The target is a YdhG-like domain-containing protein from unclassified Spirochaetota.

Target sequence: MFYVMRTDATTVAEYLQQIPQQWKTLVDATRERLLASIPSGYDESLRWGMISYEVPLEVSGPTYNHQPLMFAALAAQKNYCSLYLSAIYSDPARRGQLEKAFDEIGKRPNLGKSCVRFTSLQDIPLEAIGNMLSQIPVDEFLTMYRRAKTL

Starting binder sequence: DEEKEEDLRDAEIDFDVLAQVLIMALNDIVKNGDYNEEKVEEAKDMYQELKKQFEELEKLGGGDVLEEKEKQFEEVDRELEDILKKKEEKKKR

Predicted structure:
């Protein structure tokens, strides 16, 4: 039997079973913190081969790519885990807070193209990230996304 | 072929996430109307990275995906150009 890992999963539960064993504990712990911190109104789903925390289209209305807006997303990759933080990266003040959070734990961020890459909980300021996410309710996130002119 | 298909999907995700981040950063600049130098420079840096990600999609042979991403890239490019023009207009006295 041949597997196409992560692309075959349609639920978060399936995804968690299919990711490499070396990342299961790290992903589980990260997910627990995200679930505890992310405000109500965001949905958890499997999207793009990732655990996505997103605003449903029926709440946001049309989006630029016709997909639910990503608030955050968590993925296990071959060599690291990635935590996508679109709600933080879109705001310079929150990016500054993220940088300070890394400084406080004495770590330099391993930044991808809109994500934090990490291989252990010690390398990421997850409590601070959770606190930052907890302060962004759906209405505020949508305000950050919308232009005054767009319908 | 499977590895190349995974690379294409990863490139699509990277483009989509950064495009969303950049759109939100541009909207913040427009809403505040002050065209803060730091915010504008960060948006320009994100645009350059988005351009690199689009080029990666082209390299990977994106097909139908590339066409949709090109439209999104062009829209973001236009919005950034508009912001740069407005910033220059505010600097003239």
């Amino acid at each position: 039997m041949f597997y196409v890992m992560r692309t075959d999963a349609t639920t978060v539960a399936e995804y968690l079973q299919q990711i490499p064993q070396q990342w299961k504990t790290l992903v589980d712990a990260t997910r627990e913190r995200l679930l505890a911190s992310i405000p109500s109104g965001y949905d958890e789903s499997l999207r793009w081969g990732m655990i996505s925390y997103e605003v449903p289209l029926e709440v946001s209305g049309p989006t630029y790519n016709h997909q639910p807006l990503m608030f955050a997303a968590l993925a296990a990759q071959k060599n690291y885990c990635s935590l996508y933080l679109s709600a933080i990266y879109s705001d310079p003040a929150r990016r500054g807070q993220l940088e300070k959070a890394f400084d406080e734990i004495g770590k330099r961020p391993n930044l991808g193209k809109s994500c934090v890459r990490f291989t252990s909980l010690q390398d990421i300021p997850l409590e601070a990230i959770g606190n930052m996410l907890s302060q962004i309710p759906v209405d505020e996130f949508l305000t950050m996304y919308r232009r005054a002119k767009t319908l | 072929d499977e590895e190349k298909e995974e690379d294409l999907r990863d490139a699509e995700i990277d483009f989509d996430v950064l495009a969303q981040v950049l759109i939100m950063a541009l909207n913040d600049i427009v809403k505040n109307g002050d065209y803060n130098e730091e915010k504008v420079e960060e948006a320009k840096d994100m645009y350059q990275e988005l351009k690199k990600q689009f080029e990666e999609l082209e390299k990977l042979g994106g097909g139908d995906v590339l066409e949709e991403k090109e439209k999104q890239f062009e829209e973001v490019d236009r919005e950034l150009e508009d912001i740069l023009k407005k910033k220059e207009e505010k600097k003239k006295r």

Every structure here is a model, and every change in binding is a prediction rather than a measurement.

## Variant 1: Q20K, N27K, E79K

With Q20K, N27K and E79K, the binder is predicted to bind more weakly than the starting design. In the binder's first helix, Q20 and N27 originally hydrogen-bond to the backbone of target M70 and Y145 respectively. In its third helix, E79 forms a salt bridge with target R147. The lysines lose these interactions, and the binder adopts a different pose, with all three near the target's C-terminal loop. The starting design remains the running best.

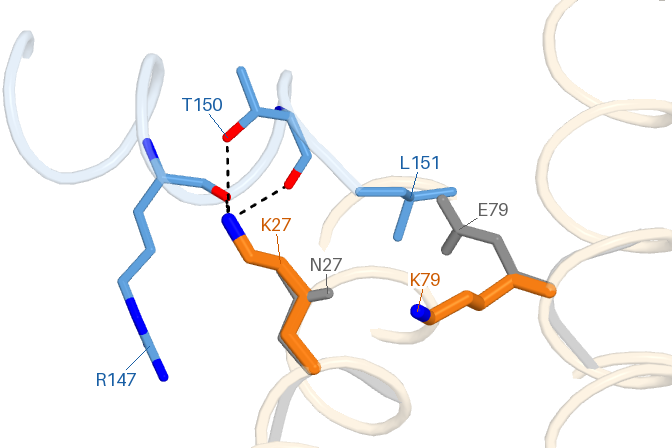
N27K and E79K near target R147, T150 and L151, with the old binder laid onto the new pose, old side chains gray, new ones orange and target residues blue. Dashes in these pictures mark polar contacts in a single prediction; a bond that most other predictions lack is treated as absent in the text.

## Variant 2: M24F, N27L, E79Q

The combination of M24F, N27L and E79Q is also predicted to bind more weakly. F24 lies against the same target residues as methionine: S90, F141, M144 and Y145. Leucine's side chain cannot replace N27's hydrogen bond, and Q79 gives up the salt bridge. These polar losses may matter, as may the rigid ring, but their effects cannot be separated.

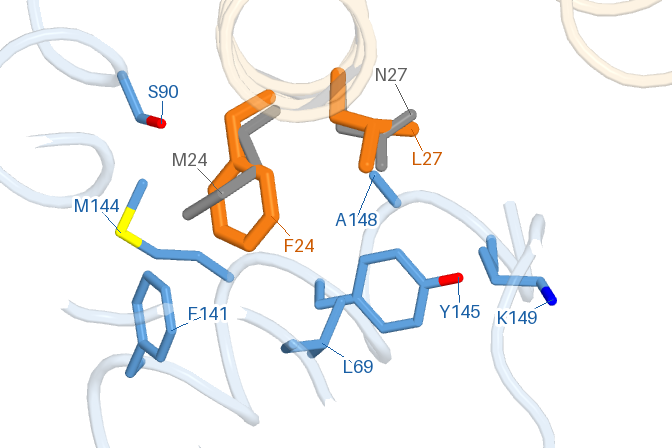
M24F and N27L beside target S90, F141, M144, Y145 and A148.

## Variant 3: R9Y, E79R

R9Y with E79R leaves predicted binding about the same. In the first helix, R9 only grazes the target, whereas Y9 rests against target W48 and hydrogen-bonds to the backbone of W48 and G49. Meanwhile, R79 brings a like charge near target R147. A gain may be cancelling a loss, or neither may count for much.

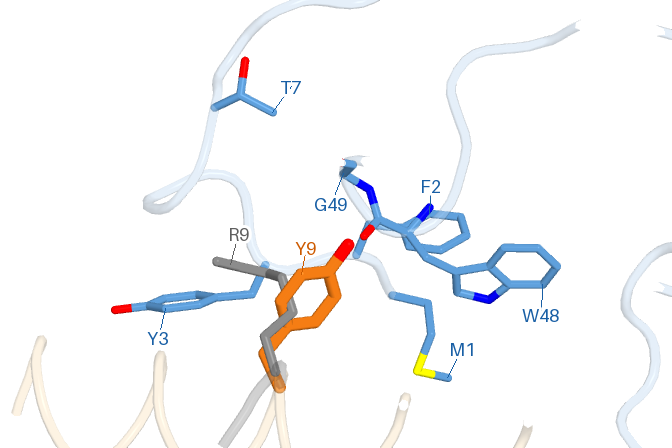
R9Y near target T7, W48 and G49.

## Variant 4: D14K, V21T, A25N

A variant carrying D14K, V21T and A25N is predicted to bind about as tightly as the running best. K14 loses aspartate's hydrogen bond to target Y84 and approaches the positively charged target R117. Where V21 touches target S86, Y89 and S90, T21 keeps only Y89, and N25 merely skims the surface. These first-helix contacts look poorer, so they do not explain the unchanged outcome.

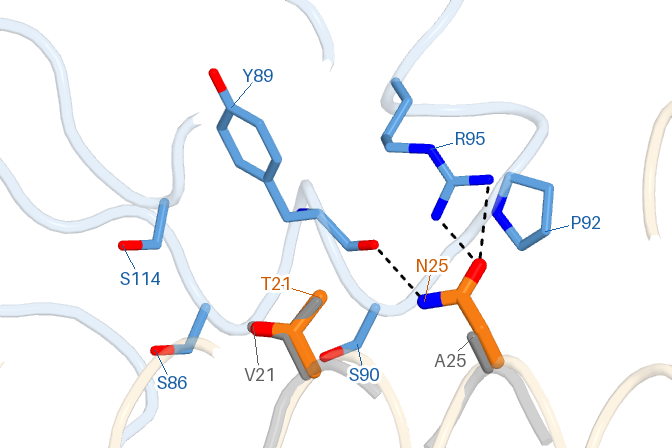
V21T and A25N near target S86, Y89, S90, P92 and R95.

## Variant 5: I13V, V21A, E42R

I13V, V21A and E42R together make little difference to predicted binding. Though smaller, V13 still meets the target's hydrophobic W48, M50 and Y84, while A21 reaches only target S90. In the second helix, R42 trades a salt bridge with target R95 for contact with target P92. Neither that bridge nor bulk at position 21 appears essential.

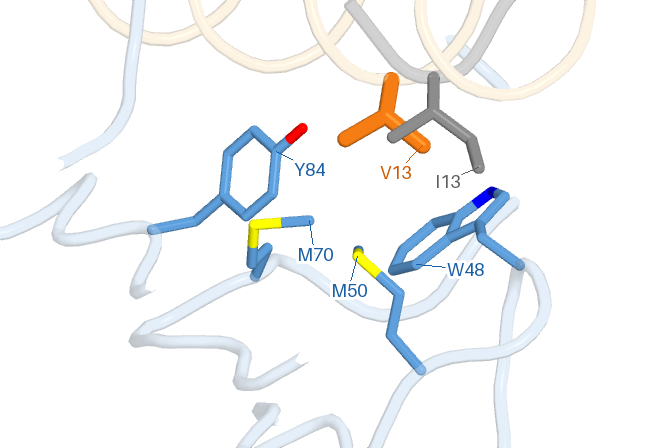
I13V among target W48, M50, M70 and Y84.

## Variant 6: V21I, M24L, K31R

After V21I, M24L and K31R, predicted binding is again essentially unchanged. I21 extends valine's reach to target S114, and L24 keeps methionine's neighbours while adding target S86. R31 hydrogen-bonds to the backbone of target M144 as well as T143, which K31 already reaches. Elsewhere, binder D14 loses its bond to target Y84. Extra contacts need not add up to an improvement.

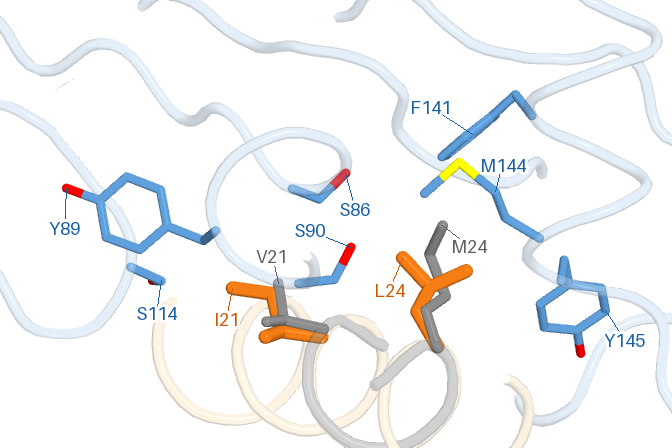
M24L and V21I beside target S86, Y89, S90, S114, F141, M144 and Y145.

## Variant 7: V17K, M46Q

The binder with V17K and M46Q is predicted to bind more weakly. V17 sits against target M70, Y84 and S114. K17 lies among target M50, M70 and Y84 and hydrogen-bonds to Y84, while binder D14 loses its own bond to that tyrosine. Position 46, in the second helix, hardly meets the target with either side chain. The likelier cause is therefore the lysine, since a charge is costly to place in hydrophobic surroundings.

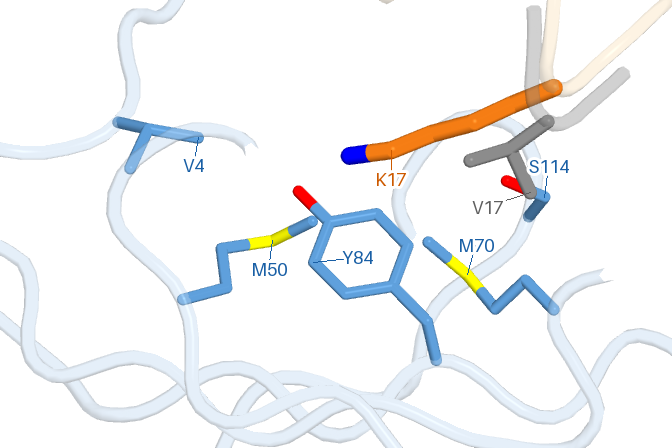
V17K among target M50, M70, Y84 and S114.

## Variant 8: L18I, K31V

L18I and K31V produce no clear change in predicted binding. I18 settles against target K113, which leucine only brushes. V31 exchanges the hydrogen bond to the backbone of target T143 for contact with target R147, suggesting that this bond is dispensable.

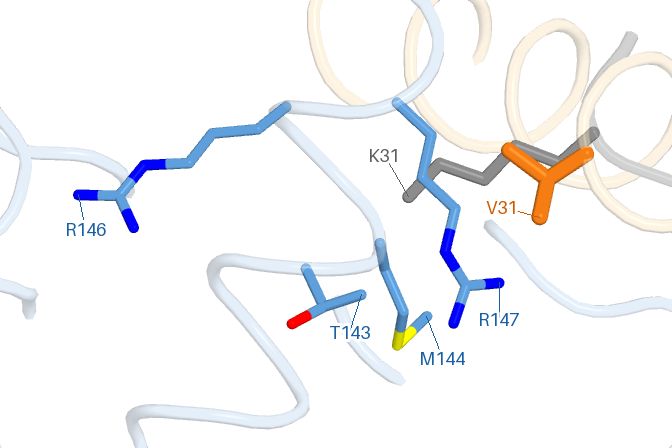
K31V near target T143, M144, R146 and R147.

## Variant 9: D16L, M24Y, N27E

With D16L, M24Y and N27E, the binder is predicted to bind far more weakly. It cannot be placed reliably on the target, so the new contacts are unknown. In the running best, D16 makes a backbone hydrogen bond with target Y64, and M24 and N27 both engage target Y145. A bulky, polar tyrosine may fit poorly in methionine's largely hydrophobic site, but any of the mutations could be responsible. The starting design is still the running best.

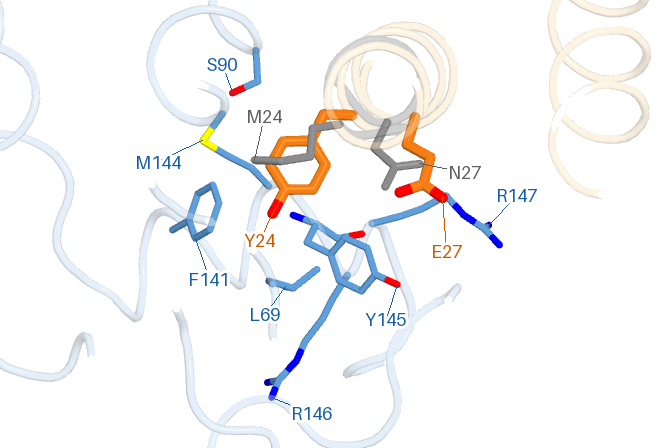
M24Y and N27E near target S90, F141, M144, Y145, R146 and R147.

## Variant 10: E6R, D14E, L18I

The variant with E6R, D14E and L18I is predicted to bind more tightly. Position 6, early in the first helix, has no lasting target contact before or after. The longer E14 keeps the hydrogen bond to target Y84 but leaves target K113, against which I18 now rests. L18I brought no gain in variant 8, and these small shifts do not clearly explain this one. All three mutations carry forward into a new running best.

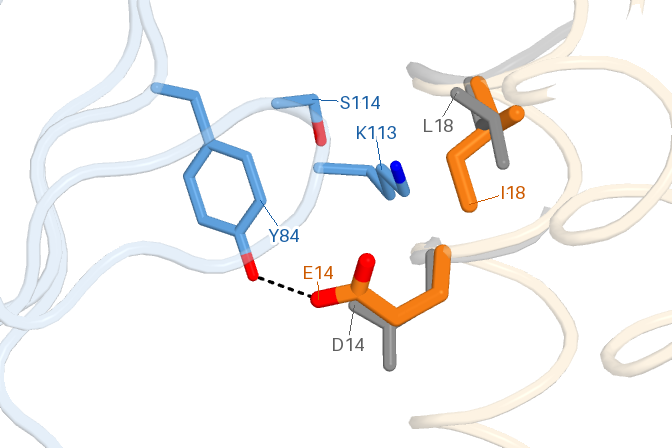
D14E and L18I beside target Y84, K113 and S114.

## Variant 11: Q20M, E75K, E79Q

Adding Q20M, E75K and E79Q gives about the same predicted binding. M20 loses glutamine's hydrogen bond to the backbone of target M70 but lies against target Y64, L69 and M70, so hydrophobic contact may compensate. In the third helix, position 75 stays clear of the target. E79 no longer holds its salt bridge in the running best, so Q79 has little to lose.

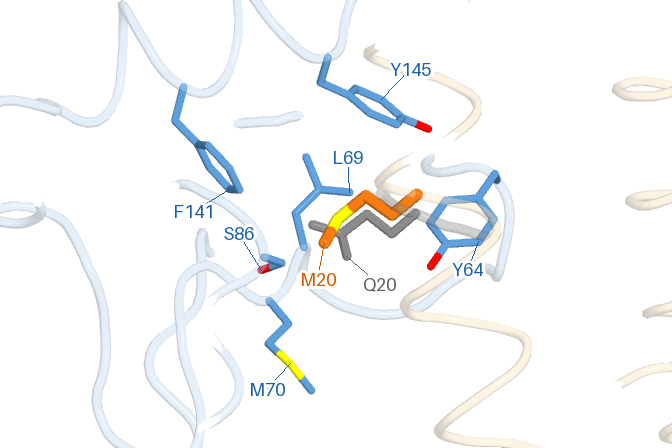
Q20M among target Y64, L69, M70, S86, F141 and Y145.

## Variant 12: V17I, E79Y

V17I and E79Y yield a binder predicted to bind more tightly. I17 keeps valine's contacts with target M70 and Y84, though not S114, and its extra carbon may fill this hydrophobic patch better. Y79 lies against target R147, where E79 has no persistent contact, and aromatic rings generally pair well with arginine. Either mutation could supply the gain, and both join the running best.

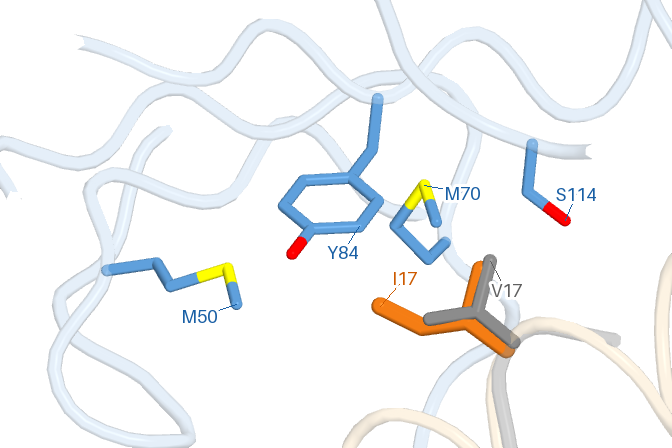
V17I among target M50, M70, Y84 and S114.

## Variant 13: V21I, E42L, D82E

With V21I, E42L and D82E, the design is predicted to bind more tightly still. I21 again adds target S114. E42 by now only grazes the target, whereas L42 nestles against target S90, D91, P92 and R95. In the third helix, D82 touches target L151, but the longer E82 forms a salt bridge with target R147. Since V21I gave no gain in variant 6, positions 42 and 82 are plausible contributors, though neither is isolated. This variant becomes the running best.

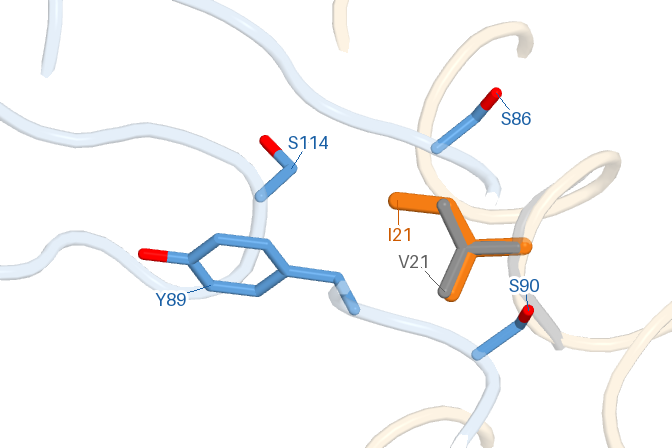
V21I beside target S86, Y89, S90 and S114.

## Variant 14: M24L, K31R

Predicted binding holds level with M24L and K31R. L24 keeps methionine's contacts except for target A87. K31 is now only loosely engaged, while R31 hydrogen-bonds to the backbone of target T143 and R146. As in variant 6, leucine seems an adequate substitute and the arginine offers no evident benefit.

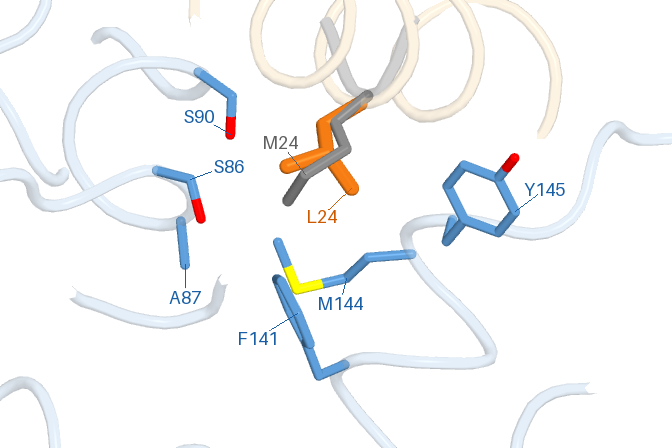
M24L among target S86, A87, S90, F141, M144 and Y145.

## Variant 15: M24L, L26Y, K31R

The variant with M24L, L26Y and K31R is predicted to bind more weakly. L24 and R31 behave much as in variant 14, and comparing the two singles out L26Y. Neither leucine nor tyrosine at this first-helix position stays in contact with the target, so direct contacts do not explain the loss. The larger ring may disturb the packing of the binder's own helices.

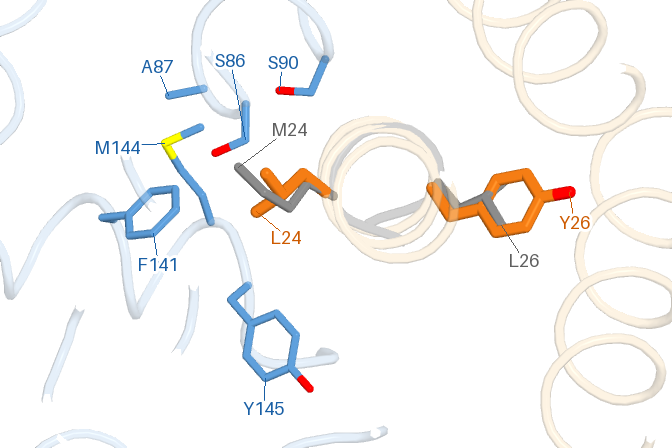
M24L and L26Y, with target S86, A87, S90, F141, M144 and Y145.

## Variant 16: R9E, M24L, K31R

Combining R9E, M24L and K31R changes predicted binding little. Only R9E distinguishes this from variant 14. Binder R9 touches target W48 but sits near the like charge of target R6, and E9 removes both the contact and the repulsion. The effects may offset, or position 9 may simply be permissive, as variant 3 also suggests.

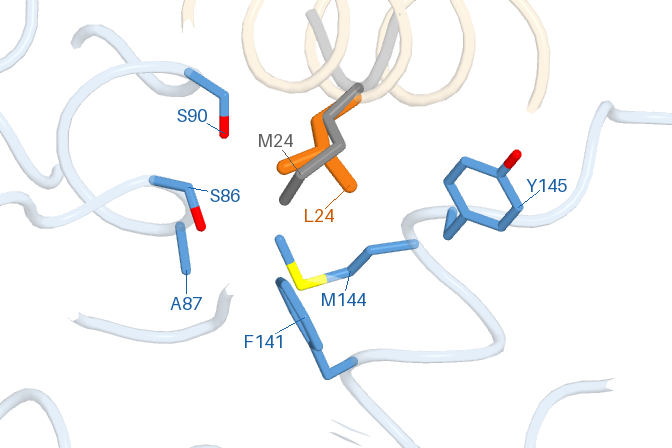
M24L beside target S86, A87, S90, F141, M144 and Y145.

## Variant 17: A43L, Q53I, Y79K

With A43L, Q53I and Y79K, the binder is predicted to bind more weakly. Positions 43 and 53, in the second helix, remain off the target before and after. K79 replaces the ring against target R147 with a like charge. Because R79 was tolerated in variant 3, losing the ring may matter more than the repulsion. Effects of the other mutations on the binder's fold are also possible.

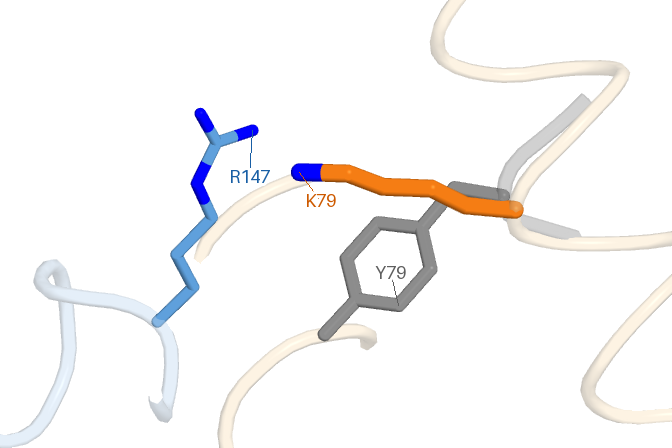
Y79K beside target R147.

## The overall best

Variant 13 is the best design and is predicted to bind far more tightly than the start. It carries E6R, D14E, V17I, L18I, V21I, E42L, Y79 from the E79Y mutation, and D82E.

Final binder sequence: DEEKERDLRDAEIEFDIIAQILIMALNDIVKNGDYNEEKVELAKDMYQELKKQFEELEKLGGGDVLEEKEKQFEEVDRYLEEILKKKEEKKKR

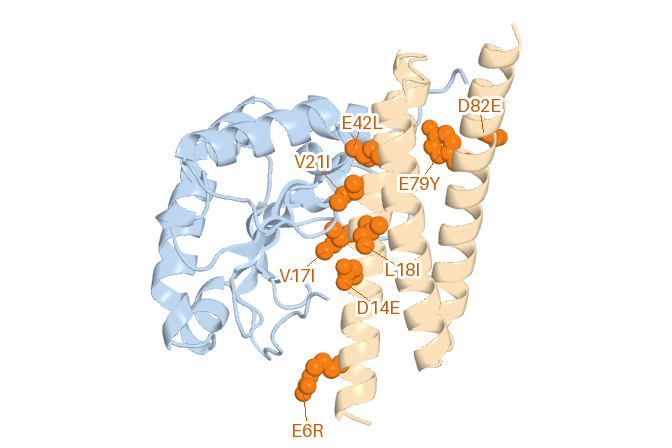
The final complex, with the target pale blue, the binder pale orange and side chains that differ from the start as orange spheres.

## What the predictions favor

The binder's first helix carries most of the modelled interface. The predictions favor aliphatic side chains at position 13 against target W48, at 17 against target M70 and Y84, and at 24 against target F141, M144 and Y145. Isoleucine or valine suits 13 and 17, and methionine or leucine suits 24. Position 20 accepts glutamine or methionine. N27 is worth keeping for its hydrogen bond to the backbone of target Y145, since every variant replacing it fares worse, though always alongside other mutations. Positions 9, 21 and 31 are more forgiving.

On the other helices, the predictions favor leucine at 42 against target P92, and tyrosine at 79 with glutamate at 82 around target R147, although each gain comes from a group of mutations.

They argue against tyrosine at 26 and, less directly, against lysine at 17 or 79 and aromatic rings at 24.